# Side-chain choices in a minibinder for a CipC-like protein

Target, a eukaryotic CipC-like antibiotic response protein: MFDEHQDSYNQVYSEEEHEGHFSHELLAGGASFFAMKEWEKRQRSEGKEVDHAFAKEMIAGIAGGEIDKLVETKGLDYIDTERAKQEARDQIDRHYDNTYGNSDNWSPNNDSPYANY

Starting minibinder, 92 residues: SEENESYLERFVRIANKLKKLVKKNMSEDEYKLFLNFLQVGEYDVKEMKELIEKAREIVEKEDVSEKEKEELMDIADFLEFRVEMREAEENQ

The two are predicted to dock like this:
């Protein structure tokens, strides 16, 4: 009954081609990016230096939680959670070192690299 | 509700909106390049920077609320960040 009114567009299209997966690399990137931003904002408000190893572990924890939540709540069957979490850790390692690797510790006194994102 | 939505859940939701807008407003070839970026991670840095800027122009012209434009622009910002990180790695 409703199919005839649904065809007012007069189009046959395949939504399956547009139910795109996002790559594990991109999803891990989203998790790692937000985790770094969220962690850095919080740590700047606390005003204390943080050891790089601990900073990375805290950021990885935030990213892992995001991945867990996404998989649990969205039911994304194609996501390998362990693969996504490992990719996020790898991206955090690279991006963190590129951003803060010139210092002995993370410091809240340096300019934020995420102010524009 | 949106108050309980994680950042990554929101990312997926808004990224899917952007994907639909890009499909509607870019050529088929451009959309395929954008899709390869999102789904596989294969892209040329210069081409994808141009497509992301085109995506921003599409978002700016779309008849949606300012809140929706900000959300879509946040995704474009993230995509640009990804491309810039790839560019930095290529220059090492």
């Amino acid at each position: 009954m409703f199919d005839e009114h649904q065809d007012s567009y007069n189009q046959v299209y395949s939504e399956e081609e547009h139910e795109g997966h996002f790559s594990h690399e991109l999803l891990a990137g989203g998790a790692s990016f937000f985790a770094m931003k969220e962690w850095e904002k919080r740590q700047r408000s606390e005003g204390k230096e943080v050891d790089h190893a601990f900073a990375k572990e805290m950021i990885a924890g935030i990213a892992g939680g995001e991945i867990d939540k996404l998989v649990e709540t969205k039911g994304l069957d194609y996501i390998d959670t362990e693969r996504a979490k490992q990719e996020a850790r790898d991206q955090i390692d690279r991006h963190y070192d590129n951003t803060y690797g010139n210092s002995d510790n993370w410091s809240p006194n340096n300019d934020s690299p995420y102010a524009n994102y | 509700s949106e108050e309980n939505e994680s950042y990554l859940e929101r990312f997926v939701r808004i990224a899917n909106k952007l994907k639909k807008l890009v499909k509607k407003n870019m050529s088929e070839d451009e959309y395929k390049l954008f899709l390869n970026f999102l789904q596989v991670g294969e892209y040329d840095v210069k081409e994808m920077k141009e497509l992301i800027e085109k995506a921003r122009e599409i978002v700016e012209k779309e008849d949606v609320s300012e809140k929706e434009k900000e959300e879509l622009m946040d995704i474009a910002d993230f995509l640009e960040f990804r491309v810039e990180m790839r560019e930095a790695e290529e220059n090492q």

The site on the target combines a helical surface, including Leu26, Gly30, Phe33, Phe34, Glu66 and Leu70, with a loop carrying His21, Phe22 and Ser23. The starting binder meets it with helices 1, 2 and 4. All structures and binding effects here are computed and would need testing at the bench.

Every swap is in the binder. Each variant is compared with the parent sequence, meaning the best design up to that point.

## Helix 1 and helix 4

Changing leucine 8 to methionine leaves predicted affinity about the same. Both side chains lie against the target's Gly30, Ala31, Glu66 and Leu70, and the more flexible methionine trades Ile67 for Leu27. One hydrophobic fit seems to replace another, and the parent keeps leucine.

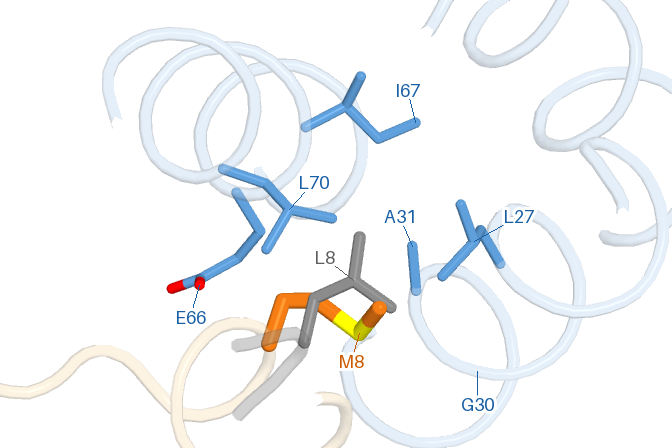
Leucine 8 to methionine near Leu27, Gly30, Ala31 and Leu70, with the old side chain gray, the new one orange and target residues blue. Throughout, dashed lines are the polar contacts of just the one model drawn; only those that persist from model to model count as bonds in the text.

Swapping aspartate 77 to asparagine is expected to enhance affinity. The aspartate only grazes the target's Asn116 and Tyr117, and the asparagine has no steady partner, so contacts do not explain the gain. Removing a negative charge near an acidic target may help. Asn77 enters the parent sequence.

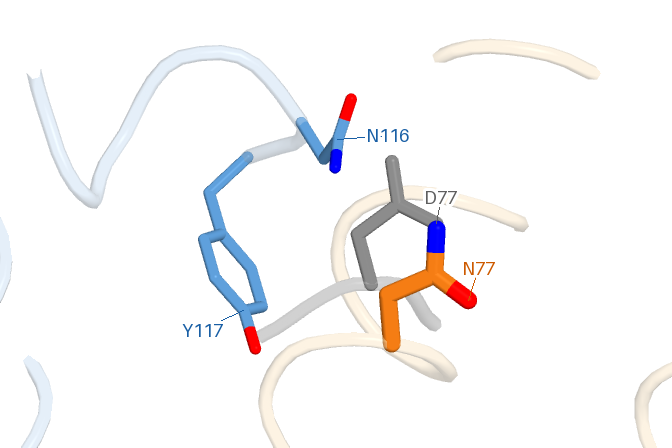
Aspartate 77 to asparagine beside the target's Asn116 and Tyr117.

A variant combining tyrosine 7 to phenylalanine, valine 12 to methionine and arginine 82 to leucine comes out behind in the prediction. Phe7 keeps tyrosine's contacts, and Met12 additionally reaches the target's Leu27. Leu82 rests on the target's Leu26 but cannot make arginine's hydrogen bond to Gln91. That loss may matter, though no swap is isolated.

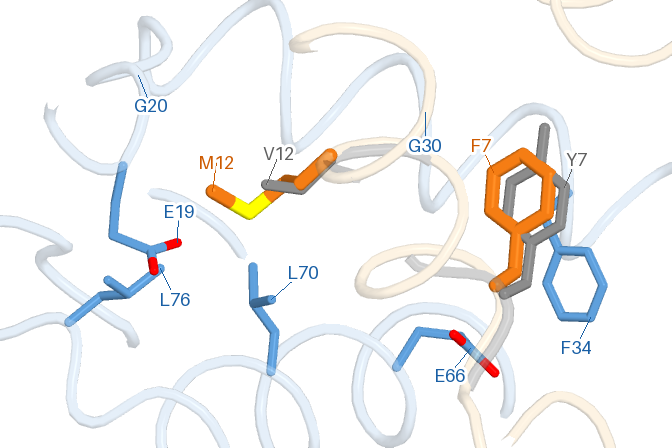
Valine 12 to methionine and tyrosine 7 to phenylalanine, with the target's Phe34, Glu66 and Leu70.

Leucine 8 to methionine, now alongside Asn77, is strongly disfavored by the calculation. Methionine again exchanges the target's Ile67 for Leu27, while binder Gln39 loses its packing on His21. These small changes hardly explain so large a drop, and the same swap can evidently fare differently in closely related sequences.

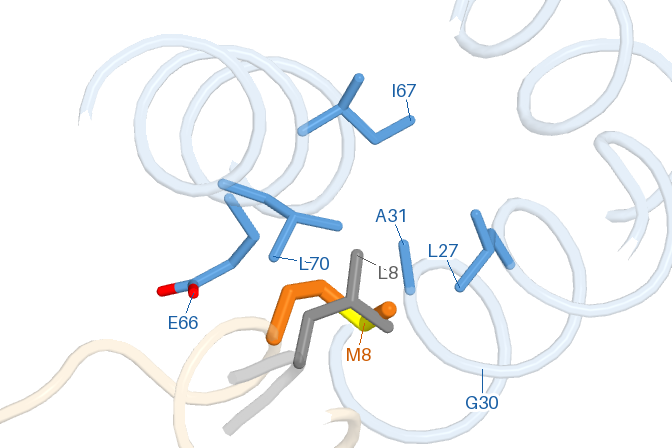
Leucine 8 to methionine among the target's Leu27, Ala31, Ile67 and Leu70.

## Around the target's Phe22 loop and Gly30

Together, lysine 32 to tyrosine, glutamine 39 to asparagine and phenylalanine 78 to leucine are expected to reduce affinity sharply. Tyr32 scarcely reaches the target. The shorter Asn39 loses both the packing on the target's His21 and the backbone hydrogen bond with Ser23. Leu78 still touches the target's Phe33 but leaves Gly29 and Gly30. Glycines expose a flat patch of helix, which a broad ring probably covers better.

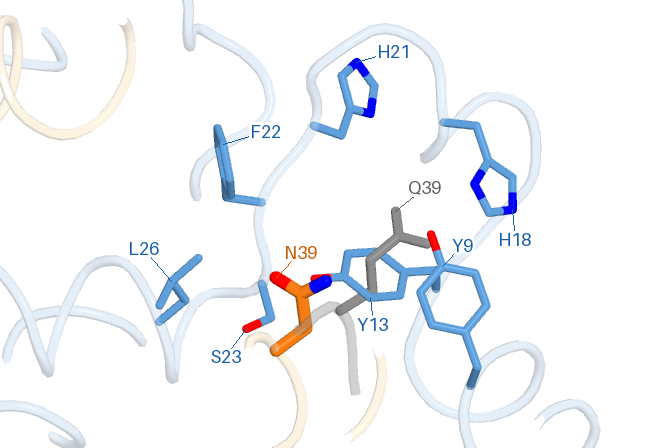
Glutamine 39 to asparagine by the target's His21, Phe22 and Ser23.

The combination of phenylalanine 11 to tryptophan, valine 12 to leucine and glycine 41 to leucine is computed to be unfavorable. Trp11 reaches the target's Gly30, Leu12 trades Leu70 for Leu27, and Leu41 finds no steady partner. The binder shifts, and its Ala15 and Leu38 come off the target's Phe22, suggesting that the added bulk is poorly accommodated.

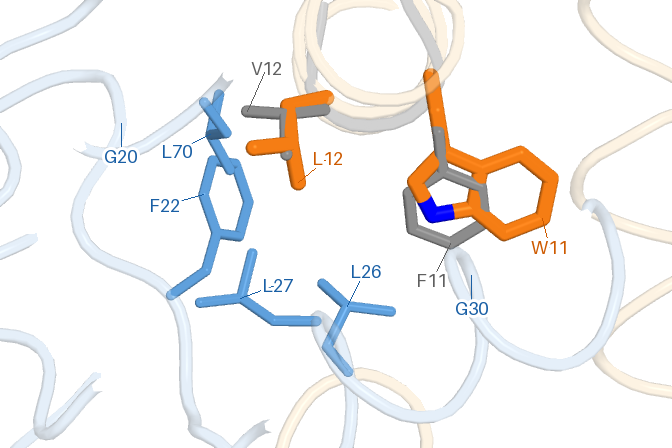
Valine 12 to leucine and phenylalanine 11 to tryptophan near the target's Phe22, Leu27 and Gly30.

With tyrosine 7 to phenylalanine, glutamine 39 to glutamate and glutamate 80 to glutamine, the prediction hardly moves. Phe7 still packs on the target's Phe34, so the hydroxyl appears dispensable here. Glu39, similar in shape to glutamine, preserves the contacts with the target's His21 and Ser23. Position 80 has no steady contact either way. None of these swaps is retained.

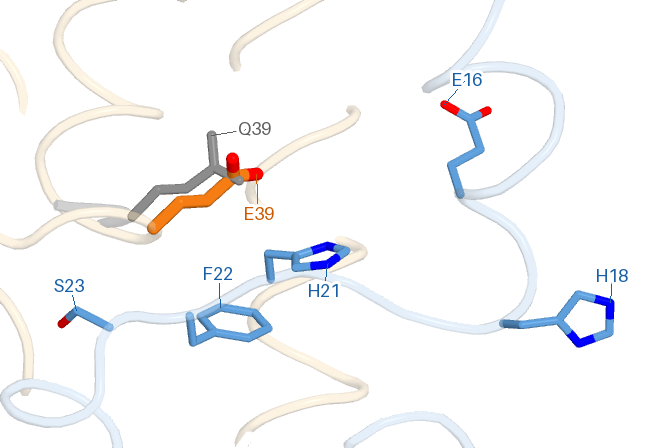
Glutamine 39 to glutamate near the target's His18, His21 and Ser23.

## The Tyr117 edge and the helix 2 contacts

Shortening glutamate 84 to aspartate makes little difference to computed affinity. Glutamate has no steady partner, whereas aspartate hydrogen-bonds to the target's Tyr117. Elsewhere, binder Phe81 gains the target's Tyr114, and Gln39 exchanges its hydrogen bond with Ser23 for one with His21. The new contacts bring no clear advantage, and the parent stands.

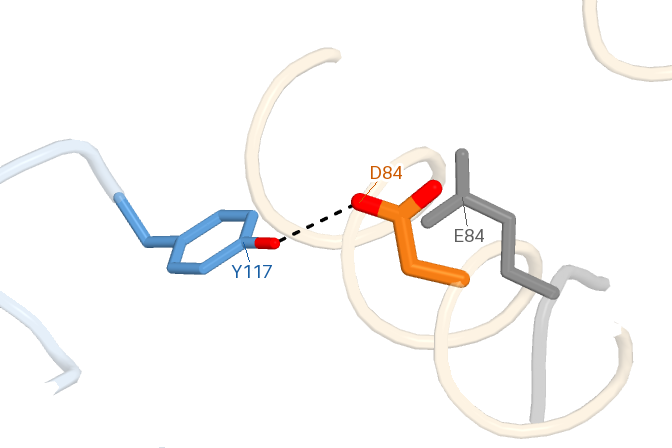
Glutamate 84 to aspartate beside the target's Tyr117.

Changing tyrosine 7 to phenylalanine, valine 40 to threonine and phenylalanine 81 to valine puts the variant far behind in the prediction. Phe7 keeps its contacts and adds others, while position 40 still only brushes the target's Ser23. Phe81 spans the target's Phe33, His95 and Tyr117, but valine reaches only Tyr117. Losing this aromatic bridge is the likeliest cause, although binder Gln39 also releases the target's loop.

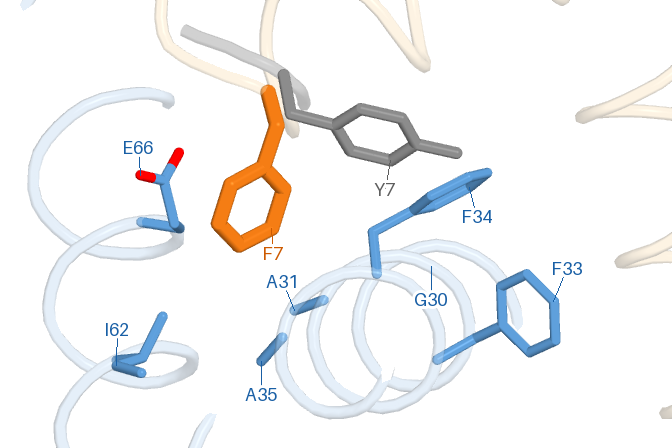
Tyrosine 7 to phenylalanine with the target's Phe34, Ile62 and Glu66.

Serine 6 to arginine, leucine 38 to threonine and glutamate 89 to tryptophan are, as a set, computed to be highly unfavorable. The binder cannot be placed reliably, so only the old contacts can be read. Ser6 hydrogen-bonds to the target's Glu66, Leu38 packs on Phe22 and Leu26, and Glu89 pairs with Arg94. Small, polar threonine is plausibly a poor substitute at that hydrophobic spot, but any of the swaps could contribute.

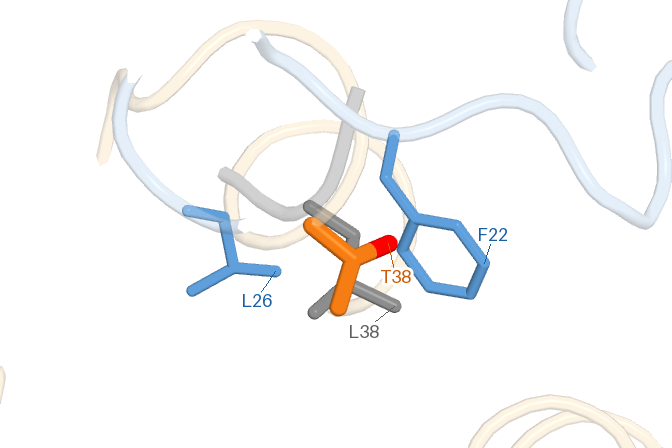
Leucine 38 to threonine, with the target's Phe22 and Leu26.

## Helix 1 against the target's Gly30 and Glu66

The calculation disfavors asparagine 4 to glycine combined with tyrosine 7 to methionine and leucine 8 to methionine. Gly4 gives up a faint contact with the target's Lys69. Met7 still touches the target's Phe34, though without a ring, and Met8 sits as before. Binder Gln39 loses its backbone bond with the target's Ser23. The contacts single out no cause.

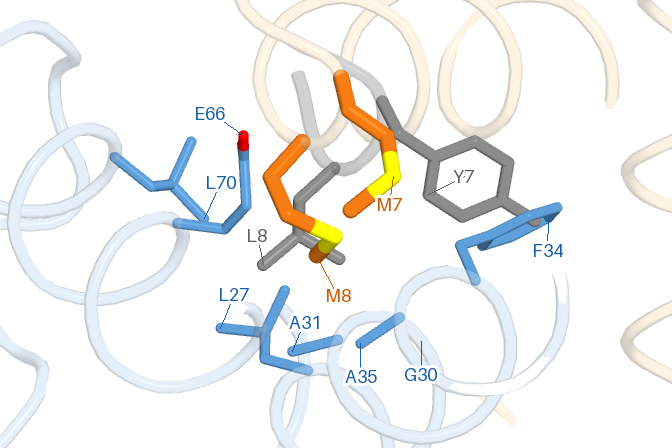
Leucine 8 and tyrosine 7, each changed to methionine, near the target's Leu27, Phe34 and Glu66.

Bringing together leucine 8 to methionine, glutamine 39 to glutamate and glutamate 84 to aspartate is expected to enhance affinity. Met8 reaches the target's Leu27, and Asp84 hydrogen-bonds to Tyr117. Glu39 stays on the target's His21 but loses the Ser23 bond, while binder Phe11 gains Gly30 and Phe34. None of these swaps appeared in an earlier improvement, so the benefit seems to depend on the combination. All three join the parent sequence.

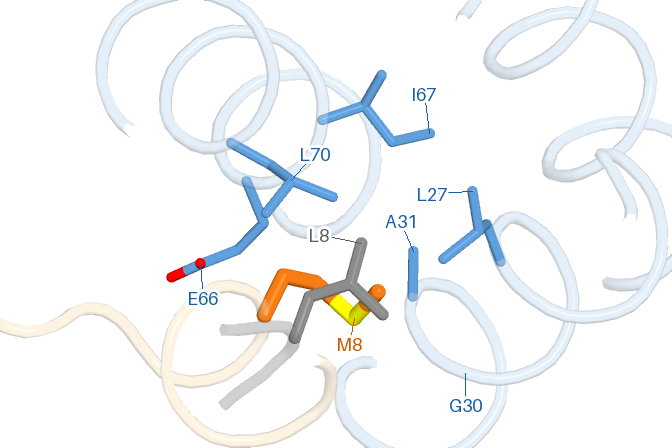
Leucine 8 to methionine with the target's Leu27, Gly30, Glu66 and Leu70.

Glutamate 9 to leucine, phenylalanine 11 to leucine and leucine 38 to phenylalanine together come out behind in the prediction. Leu9 replaces a hydrogen bond to the target's Thr73 with nonpolar packing, and Phe38 keeps leucine's contacts. Phe11 covers the target's Leu26, Leu27, Gly30 and Phe34, whereas Leu11 merely skims Gly30. That lost coverage is a plausible cost.

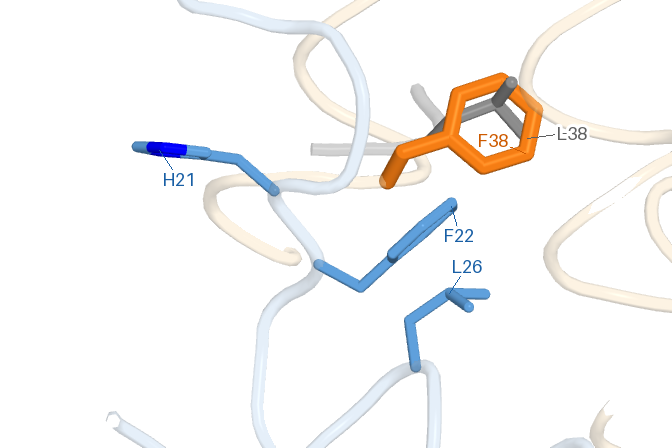
Leucine 38 to phenylalanine by the target's His21, Phe22 and Leu26.

A variant carrying methionine 8 to tyrosine, aspartate 74 to leucine and phenylalanine 78 to asparagine is expected to reduce affinity greatly. No dependable pose emerges. In the parent, Met8 fits between target helices, Asp74 touches the target's Phe34, and Phe78 covers the surface from Leu26 to Phe34. Tyrosine may be too bulky for the first site, and asparagine too small and polar for the last.

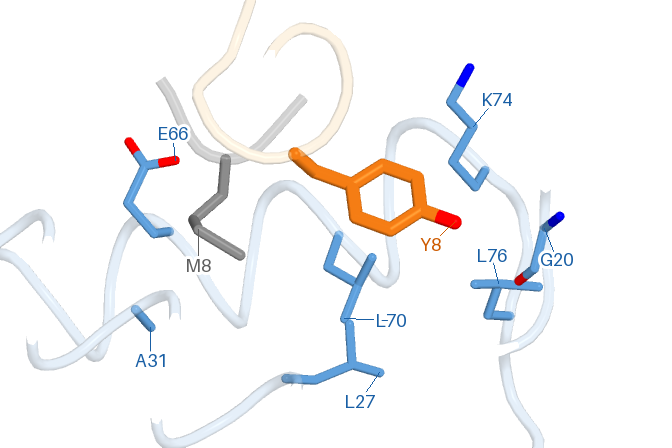
Methionine 8 to tyrosine near the target's Leu27, Ala31, Glu66 and Leu70.

## The rim and neighboring positions

Swapping glutamate 9 to glutamine, glutamate 39 to histidine and glutamate 80 to tyrosine is heavily disfavored by the calculation. The binder moves, and His39 hydrogen-bonds to the backbone of the target's Tyr117, having left His21. Gln9 loses the target's Thr73 and Lys74, and Tyr80 loses Tyr117. These acidic residues may help position the binder, though their separate roles are unresolved.

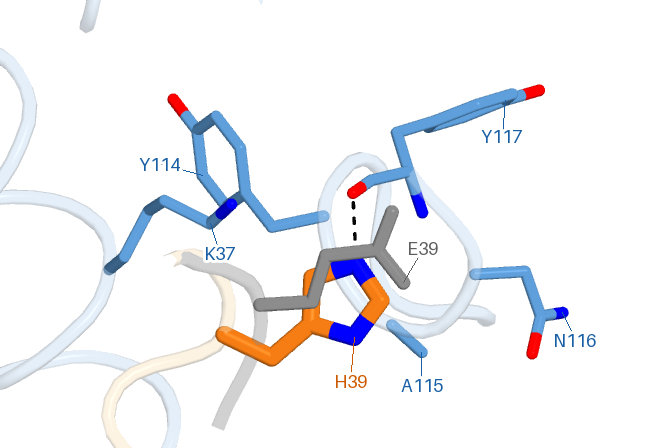
Glutamate 39 to histidine near the target's Tyr114, Asn116 and Tyr117, with the old binder laid onto the new pose.

Changing lysine 24 to glutamate, leucine 72 to phenylalanine and leucine 79 to phenylalanine is computed to be favorable. None of the new side chains steadily touches the target. Binder Phe37 gains the target's Leu26, but other contacts disappear, including binder Arg82's hydrogen bond to Gln91. The interface does not explain the gain, which might arise from packing within the binder. All three swaps pass into the parent sequence.

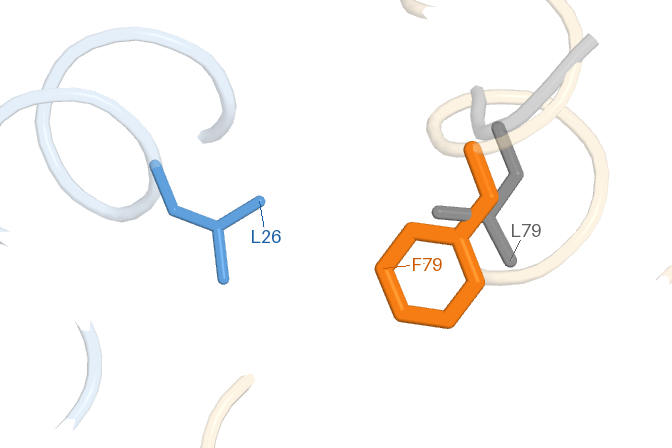
Leucine 79 to phenylalanine near the target's Leu26.

The variant with tyrosine 7 to asparagine, leucine 33 to methionine and phenylalanine 81 to methionine is expected to reduce affinity. Asn7 adds side-chain hydrogen bonds to the target's Glu38 and Glu66, and position 33 stays off the interface. Met81 keeps the target's Phe33 but loses His95, Tyr114 and Tyr117. The new polar bonds apparently fail to offset the lost packing.

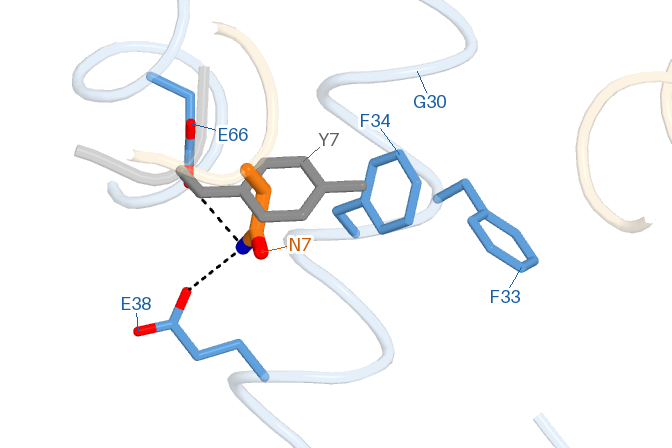
Tyrosine 7 to asparagine with the target's Phe34, Glu38 and Glu66.

Valine 12 to arginine, lysine 19 to methionine and aspartate 84 to lysine together fall far behind in the prediction. Arg12 forms a salt bridge with the target's Glu17, but the binder shifts. Its Met19 moves from the target's Phe22 to His18, Asn16 also leaves Phe22, and Lys84 loses Tyr117. The salt bridge seems a poor exchange for these contacts.

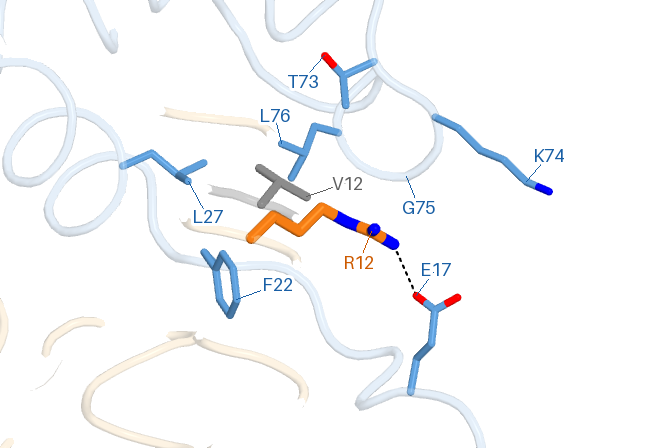
Valine 12 to arginine near the target's Glu17, Phe22 and Leu76.

## What the predictions favor

The best design carries Met8, Glu24, Glu39, Phe72, Asn77, Phe79 and Asp84. It comes out far ahead of the start in the prediction, with a confidently modelled interface.

Its sequence: SEENESYMERFVRIANKLKKLVKENMSEDEYKLFLNFLEVGEYDVKEMKELIEKAREIVEKEDVSEKEKEEFMDIANFFEFRVDMREAEENQ

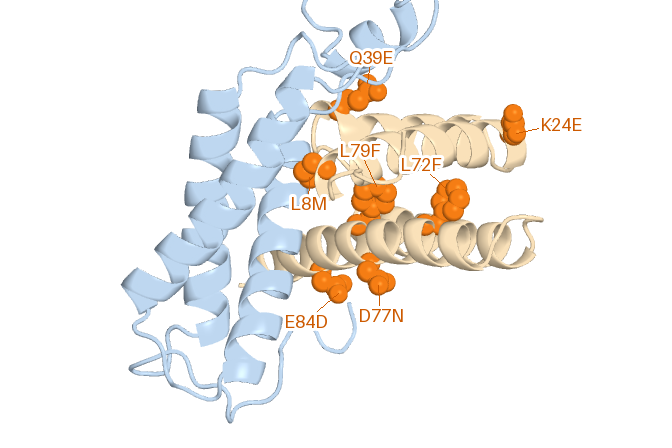
The final complex, with the target pale blue, the binder pale orange and side chains that differ from the start as orange spheres.

Since most swaps come in groups, preferences at individual positions are inferences. The predictions favor phenylalanine at binder position 78, over the target's Gly29, Gly30 and Phe33, at 81, among Phe33, His95, Tyr114 and Tyr117, and at 11, against Leu26 and Leu27. Position 7 suits an aromatic ring against the target's Phe34, and position 8 suits leucine or, depending on context, methionine. Compact Val12 and hydrophobic Leu38 hold the target's Phe22.

At the edges, the calculation favors Glu39 by the target's histidines and Asp84 by Tyr117 when combined with Met8. Neutral Asn77 is the only gain traced to a single swap. Glu24, Phe72 and Phe79 are favored as a group despite lying off the interface.

The predictions argue against replacing the interface phenylalanines, enlarging position 12, putting a small polar residue at 38, or giving up broad packing for an extra hydrogen bond or salt bridge.